User: How does a nanobody grip a site that combines greasy helical side chains with a polar, partly charged strand? The target is a YolD-like family protein from Bacillaceae.

Target: MTEWENLLRNWQLENKLLRVEYLTAKKGKSSFSGRLLQFYPDTRTLIFYMDDTKSVISLYLNQIENINAD

Starting nanobody: EVQLLESGGGEVQPGGSLRLSCAASGFTIVFNRISWYRQAPGKQREWVSVIRIAGSTEYAESVKGRFTISRDNAKNTLYLQMSSLRAEDTAVYYCARDSYRYDPGPYASWGQGTLVTVKP

Predicted starting complex, target first:
């Protein structure tokens, strides 16, 4: 927990551009490029700003398939 | 660049055990969906097992109860613990980052694989 929490905090502090891939109820993969605004370890919730649509999305960790920098 | 290096294969007697490793570089294993695949001679590559970011796991029916997928986030390494091995488990084993469920997709980073042979 602490190691990947530290990585997320670094990405947050650096305002790192991330590629996020996640699953919807339709079984389709969705993705966006964005930045991590906040992460809540107790609820395993990540809040992203989506650069593509200039809006915010909240995702549970179990909805996310892949997060990559650059 | 993304690279995956499988190791730990070898020859084993029926009923034996092996532990495979997949060392990842160029990405963080804990933030990606990672699967094991295998390919026996003359057969198509088939999915074996997956671990997701949240830690949930799934297994192909043919290996359930015999194989265990795990990861060590500090070493950025994926593992497959195989037990009760059978002749039909003989194959080259690969790890891959999945783009789709049971499918690494067209941009998959495949390693060279590691050969597991279950002796007669």
């Amino acid at each position: 927990m602490t190691e990947w929490e530290n990585l997320l905090r670094n990405w947050q502090l650096e305002n790192k551009l991330l590629r996020v891939e996640y699953l919807t109820a339709k079984k389709g993969k969705s993705s966006f490029s964005g930045r991590l605004l906040q992460f809540y370890p107790d609820t395993r919730t990540l809040i992203f700003y989506m650069d593509d649509t200039k809006s915010v999305i909240s995702l549970y960790l179990n909805q996310i398939e892949n997060i990559n920098a650059d | 660049e993304v690279q995956l290096l499988e190791s730990g294969g070898g020859e084993v007697q029926p009923g034996g055990s092996l532990r495979l490793s997949c060392a990842a570089s160029g990405f963080t294993i804990v933030f990606n969906r990672i699967s094991w695949y295998r390919q026996a001679p003359g057969k198509q590559r088939e999915w074996v097992s997956v671990i997701r970011i949240a830690g949930s796991t799934e297994y192909a029916e043919s290996v359930k109860g015999r194989f265990t997928i795990s990861r060590d986030n500090a070493k950025n390494t994926l593992y497959l613990q195989m037990s009760s091995l059978r002749a039909e488990d003989t194959a080259v084993y690969y790890c891959a980052r999945d783009s789709y469920r049971y499918d690494p997709g067209p941009y998959a980073s495949w390693g060279q694989g590691t050969l597991v042979t279950v002796k007669p």

Model: It has to cover the nonpolar surface while giving any polar groups it buries new partners in place of water. Every structure and binding change here is a computational prediction, not a measurement. Numbering runs sequentially along each chain, without an antibody scheme.

User: Does a candidate with N32F in CDR1 and R97M in CDR3 lose or gain affinity relative to the start?

Model: It loses a great deal of predicted affinity. Binder Asn32 lies against target Asn66, and both it and binder Arg97 hydrogen-bond to target Asn68. The nonpolar replacements probably cannot supply those bonds, and no reliable complex emerges, though neither swap can be blamed alone. The start remains the working design.

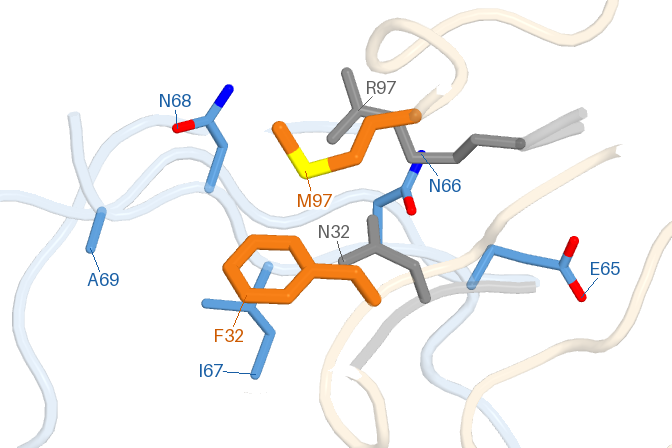
N32F and R97M beside target Asn66 and Asn68, with old side chains gray, new ones orange and target residues blue. These views use one predicted model apiece and draw its polar contacts as dashes; a bond that most other predictions lack is treated as absent in the text.

User: Would T28I, in CDR1, be worth keeping?

Model: Yes, modelled binding improves. Binder Thr28 touches target Leu7, while isoleucine also reaches Trp11 on the same helix. A larger, nonpolar side chain plausibly covers this greasy surface better. T28I joins the working design.

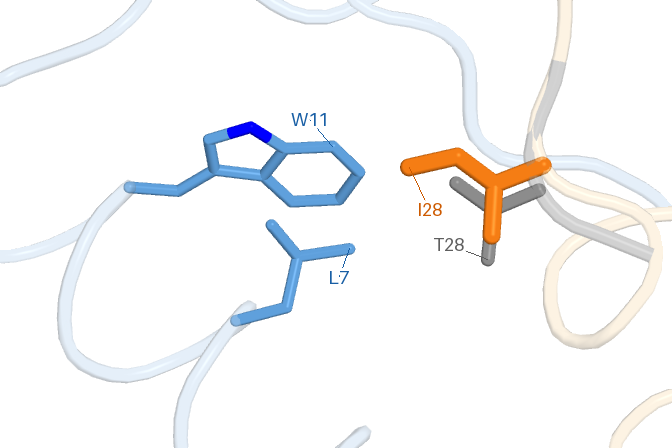
T28I beside target Leu7 and Trp11.

User: If we make F31K, do we lose affinity?

Model: Yes, predicted affinity falls steeply. Phe31 of CDR1 nestles among target Trp4, Leu7, Leu8, Trp11 and Ile67, and its backbone hydrogen-bonds to that of Ile67. With lysine the binder has no dependable placement, probably because burying a charge there is costly. Phe31 stays.

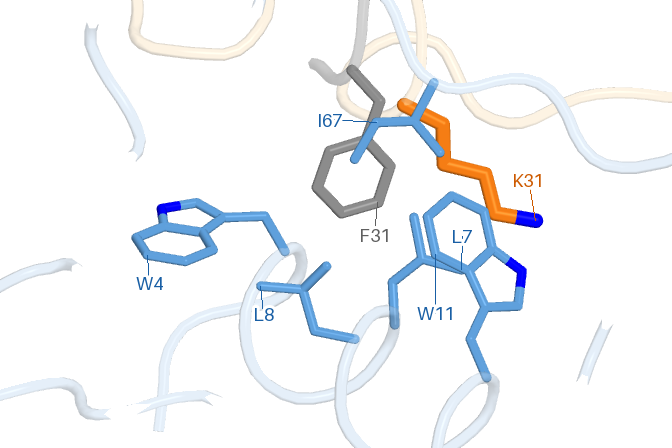
F31K among target Trp4, Leu7, Leu8, Trp11 and Ile67.

User: Does I28V lose or gain affinity against the working design?

Model: Neither, by prediction. The shorter valine keeps target Leu7 but gives up Trp11, and a salt bridge from binder Arg52 to target Glu65 also disappears. Neither contact seems essential in this candidate. The working design retains Ile28.

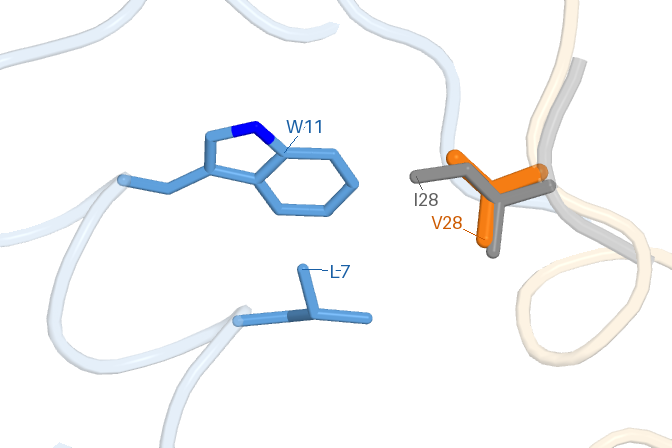
I28V beside target Leu7 and Trp11.

User: Would Y100A be worth adopting for binding?

Model: Not especially; computed binding barely changes. Tyr100 of CDR3 only grazes target Lys29, and alanine makes no lasting contact. Binder Ser99 meanwhile trades its backbone hydrogen bond to that lysine for a side-chain bond and some packing. The ring apparently contributes little in this setting, and the swap is not carried forward.

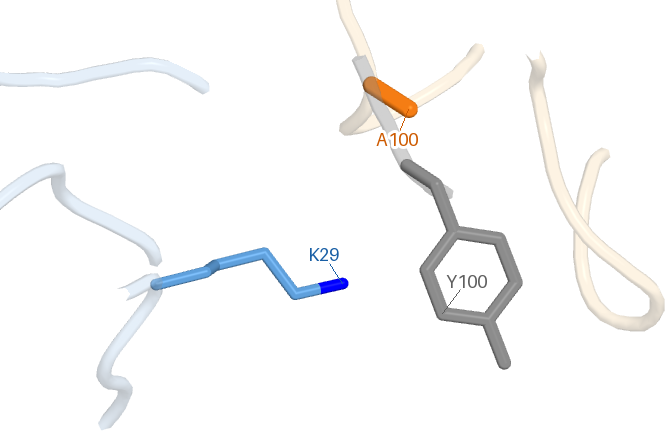
Y100A near target Lys29.

User: If we make R52H, does affinity drop?

Model: Yes, it is predicted to drop sharply. Arg52 of CDR2 forms a salt bridge with target Glu65, whereas histidine is shorter and mostly neutral, and the candidate finds no convincing docking. Since I28V sheds that bridge harmlessly, a poorly fitting ring may also matter. Arg52 stays.

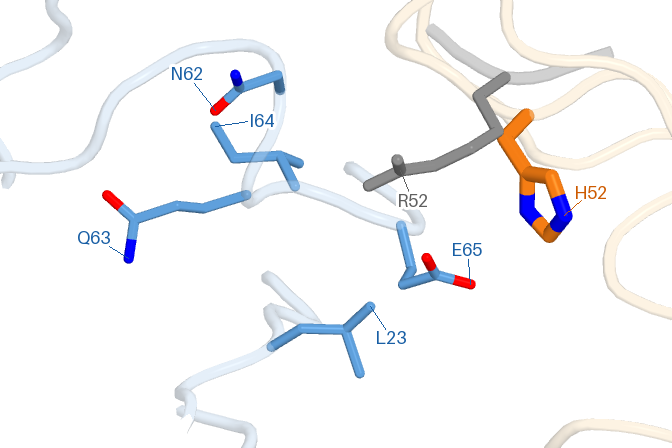
R52H near target Leu23, Asn62 and Glu65.

User: Does the S99E candidate gain affinity or lose it?

Model: It loses affinity in the model. Serine and glutamate at this CDR3 position both make a backbone hydrogen bond to target Lys29, so the contacts do not explain the decline. Repulsion from the site's acidic residues is one possibility. The working design keeps Ser99.

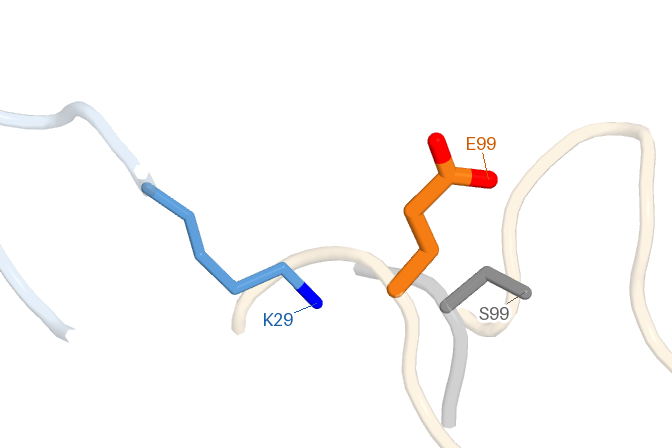
S99E near target Lys29.

User: Would F31Y together with N32L be worth keeping?

Model: No, expected binding declines severely, and the bound arrangement becomes uncertain. Tyrosine brings a hydroxyl to the nonpolar patch that binder Phe31 covers, while leucine cannot reproduce the hydrogen bond from binder Asn32 to target Asn68. Either or both could be responsible, and both are dropped.

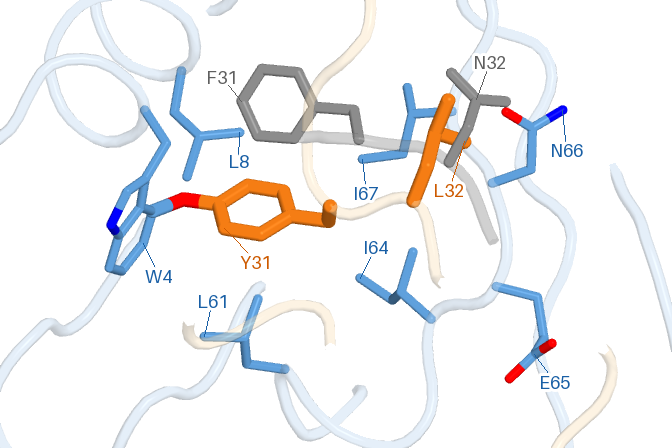
F31Y and N32L near target Trp4, Leu8, Asn66 and Ile67.

User: Do we lose affinity with R52Y?

Model: Yes, computed affinity falls a long way. Tyrosine cannot replace the arginine's salt bridge to target Glu65, and no trustworthy binding mode appears. As with histidine, a rigid ring may suit this spot less than a flexible, positive chain. Arg52 remains.

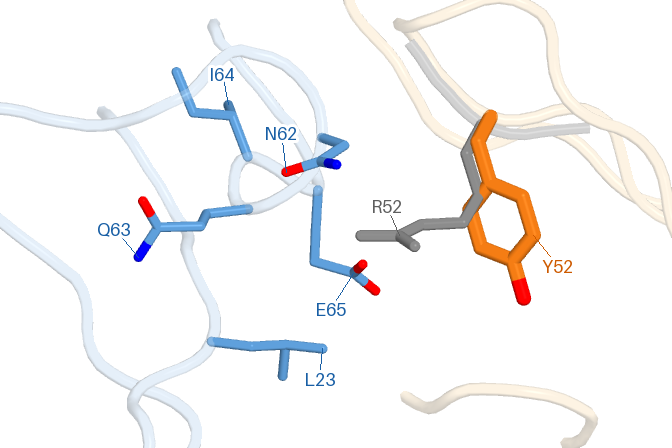
R52Y near target Leu23, Asn62 and Glu65.

User: Is R33S a gain or a loss in affinity?

Model: Neither is predicted. Arg33 of CDR1 rests against target Glu65, forms a salt bridge with it, and uses its backbone to hydrogen-bond to target Glu65 and Asn66. Serine loses the bridge, keeps the rest and adds a hydrogen bond to the Glu65 backbone. This suggests that main-chain pairing matters more here than charge. The working design keeps Arg33.

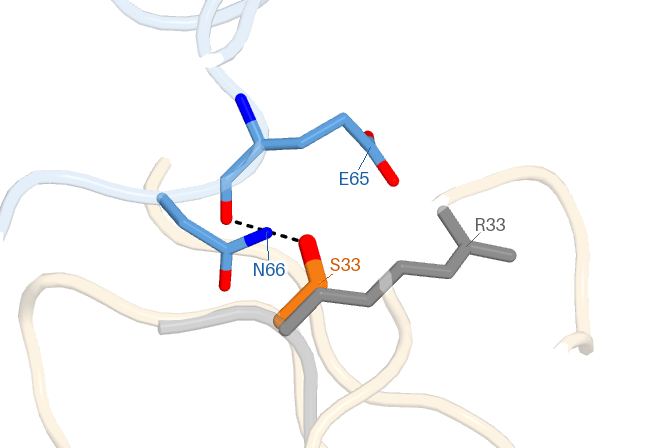
R33S beside target Glu65 and Asn66.

User: If F31D were adopted, would it help binding?

Model: No, modelled binding is far weaker. A short carboxylate replaces the ring that sits among the target's helical tryptophans and leucines, and the binder cannot be placed with any certainty. Lost nonpolar contact and the cost of stripping water from a charge are likely causes. Phe31 is retained.

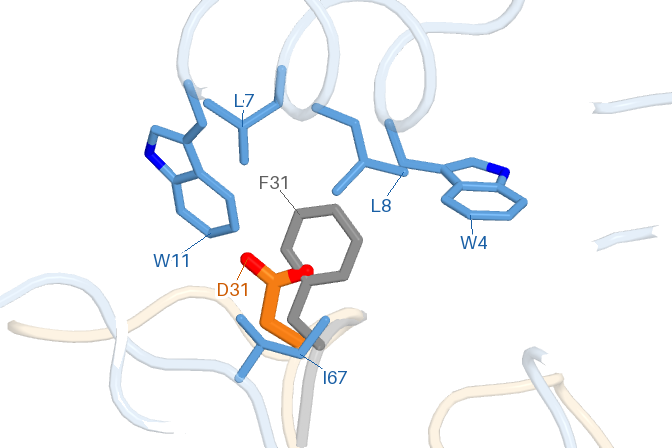
F31D laid onto the earlier design's pose, among target Trp4, Leu7, Leu8, Trp11 and Ile67.

User: If we make N32Q and R97H, do we lose affinity?

Model: Yes, predicted affinity falls heavily, with no well-defined complex. Both new side chains are polar, but glutamine is longer than asparagine and histidine is shorter than arginine. The original hydrogen bonds to target Asn68 may depend on exact reach, although the swaps' effects cannot be separated. Neither is kept.

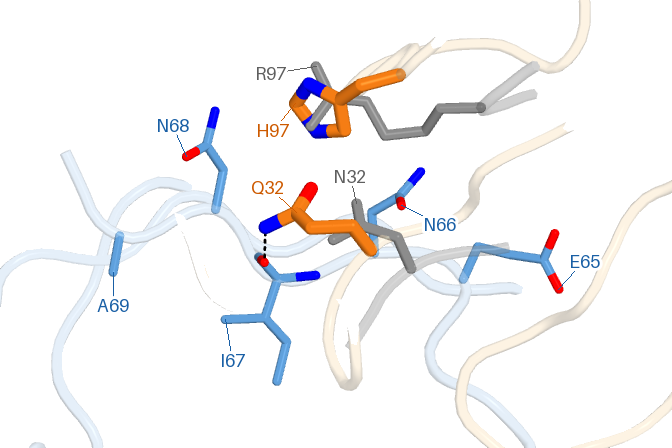
N32Q and R97H beside target Asn66 and Asn68.

User: Does a candidate with N32H and I53K lose or gain affinity?

Model: It is expected to lose a great deal. Binder Asn32 meets target Asn66 and Asn68, while Ile53 of CDR2 lies against target Leu61, Ile64, Glu65 and Asn66. The candidate has no reliable fit to inspect. Histidine may disturb the polar contacts, or lysine may sit poorly on a partly nonpolar surface. The working design is unchanged.

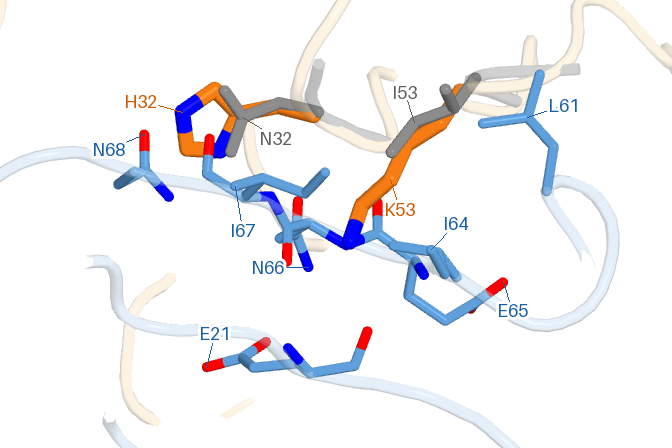
N32H and I53K laid onto the earlier design's pose, near target Leu61, Ile64, Asn66 and Asn68.

User: Would S99R with P106E, both in CDR3, be worth keeping?

Model: Yes, predicted binding improves. Where binder Ser99 has a backbone hydrogen bond to target Lys29, arginine lies against target Glu21 and Asn66 and forms a salt bridge with Glu21. Binder Tyr100 also gains contact with target Glu21 and Ser30, including a backbone hydrogen bond to Glu21. Neither proline nor glutamate at binder position 106 touches the target consistently. The contacts point toward the arginine, which would fit the decline with S99E, but no candidate isolates it. Both swaps enter the working design.

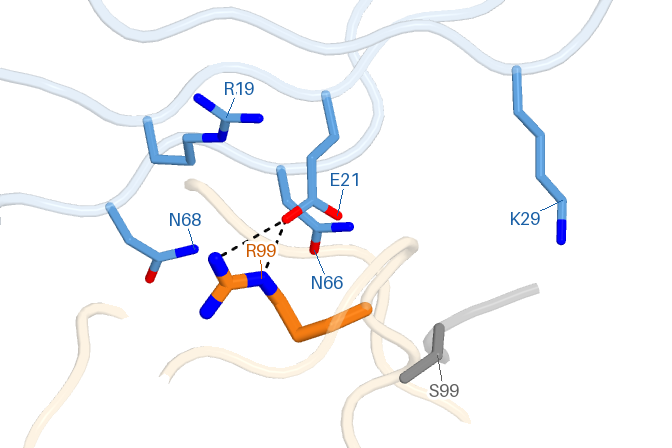
S99R near target Glu21, Lys29, Asn66 and Asn68.

User: If we make I28V on this new background, do we lose affinity?

Model: No, modelled affinity is about the same. Valine again holds target Leu7 and loses Trp11, so a branched nonpolar side chain seems sufficient without the extra reach. Ile28 stays in the working design.

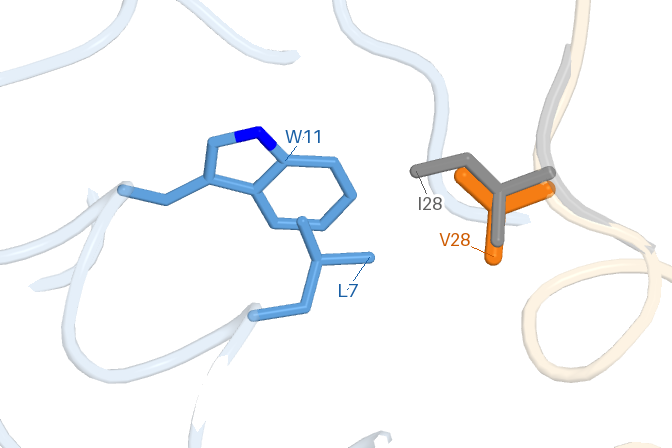
I28V beside target Leu7 and Trp11.

User: Does D98F lose or gain affinity?

Model: It gains a great deal of predicted affinity. Aspartate and phenylalanine at this CDR3 position make the same backbone hydrogen bond to target Asn66, so their own contacts do not explain the gain. Elsewhere, binder Glu106 now settles against target Lys29 and forms a salt bridge. Removing the charge or adding the ring may reshape the loop, but that is an inference. D98F is carried forward.

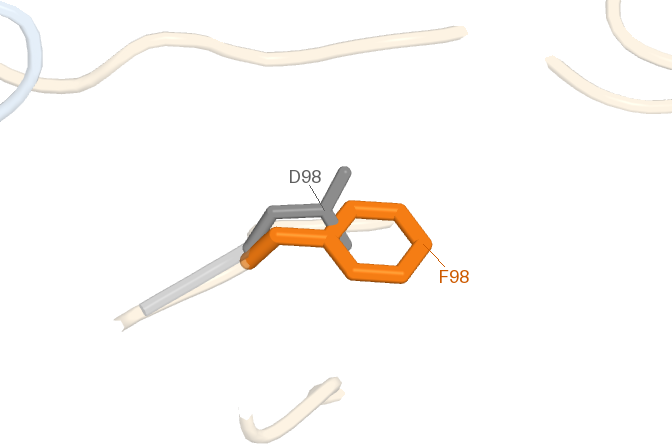
D98F, with no target residue close enough to be drawn.

User: Would F31R be worth adopting?

Model: No, computed binding declines drastically, leaving no credible bound structure. Arginine's charged tip probably suits target Trp4, Leu7, Leu8, Trp11 and Ile67 far less than the phenyl ring does. Together with lysine and aspartate, it suggests that this patch resists charge of either sign. Phe31 stays.

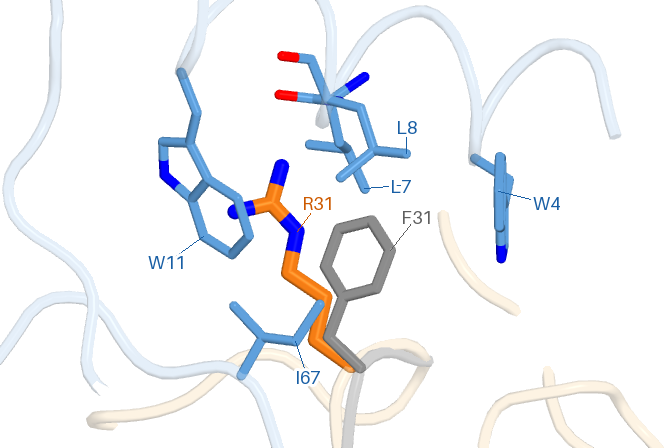
F31R laid onto the earlier design's pose, among target Trp4, Leu7, Leu8, Trp11 and Ile67.

User: Which candidate ranks highest overall?

Model: The one carrying T28I, D98F, S99R and P106E. It is predicted to bind far better than the start, and its interface is modelled with confidence.

Its sequence: EVQLLESGGGEVQPGGSLRLSCAASGFIIVFNRISWYRQAPGKQREWVSVIRIAGSTEYAESVKGRFTISRDNAKNTLYLQMSSLRAEDTAVYYCARFRYRYDPGEYASWGQGTLVTVKP

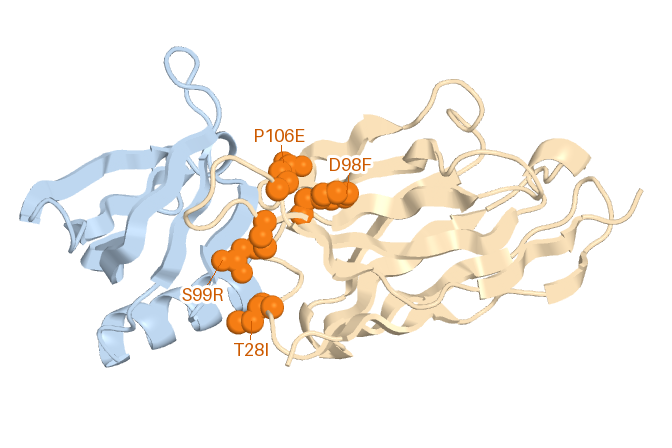
The whole final complex, with the target pale blue, the binder pale orange and side chains that differ from the start as orange spheres.

User: What does this target want from a binder?

Model: The predictions favor nonpolar side chains against the target's helix: phenylalanine at binder position 31, and isoleucine or valine at 28. Binder Ile53 covers target Leu61, Ile64 and Ile67 in the final model, though its contribution is not isolated.

Along the target strand from Glu65 to Asn68, they favor preserved hydrogen bonds. These come from the side chains of binder Asn32 and Arg97, which are changed only in paired swaps, and from the backbone at binder positions 31, 33 and 98. Position 33 accepts serine or arginine, while 98 strongly prefers phenylalanine to aspartate, perhaps through loop shape.

In CDR3, the favored design pairs opposite charges, binder Arg99 with target Glu21 and binder Glu106 with target Lys29. Binder Tyr100 ends up touching target Glu21, Lys29, Ser30 and Glu65, so its earlier tolerance of alanine may no longer hold.

On the binder, the predictions argue against charge at 31, glutamate at 99, and the paired swaps that replace Asn32. They also disfavor histidine or tyrosine in place of Arg52, even though that arginine makes no steady target contact in the final model.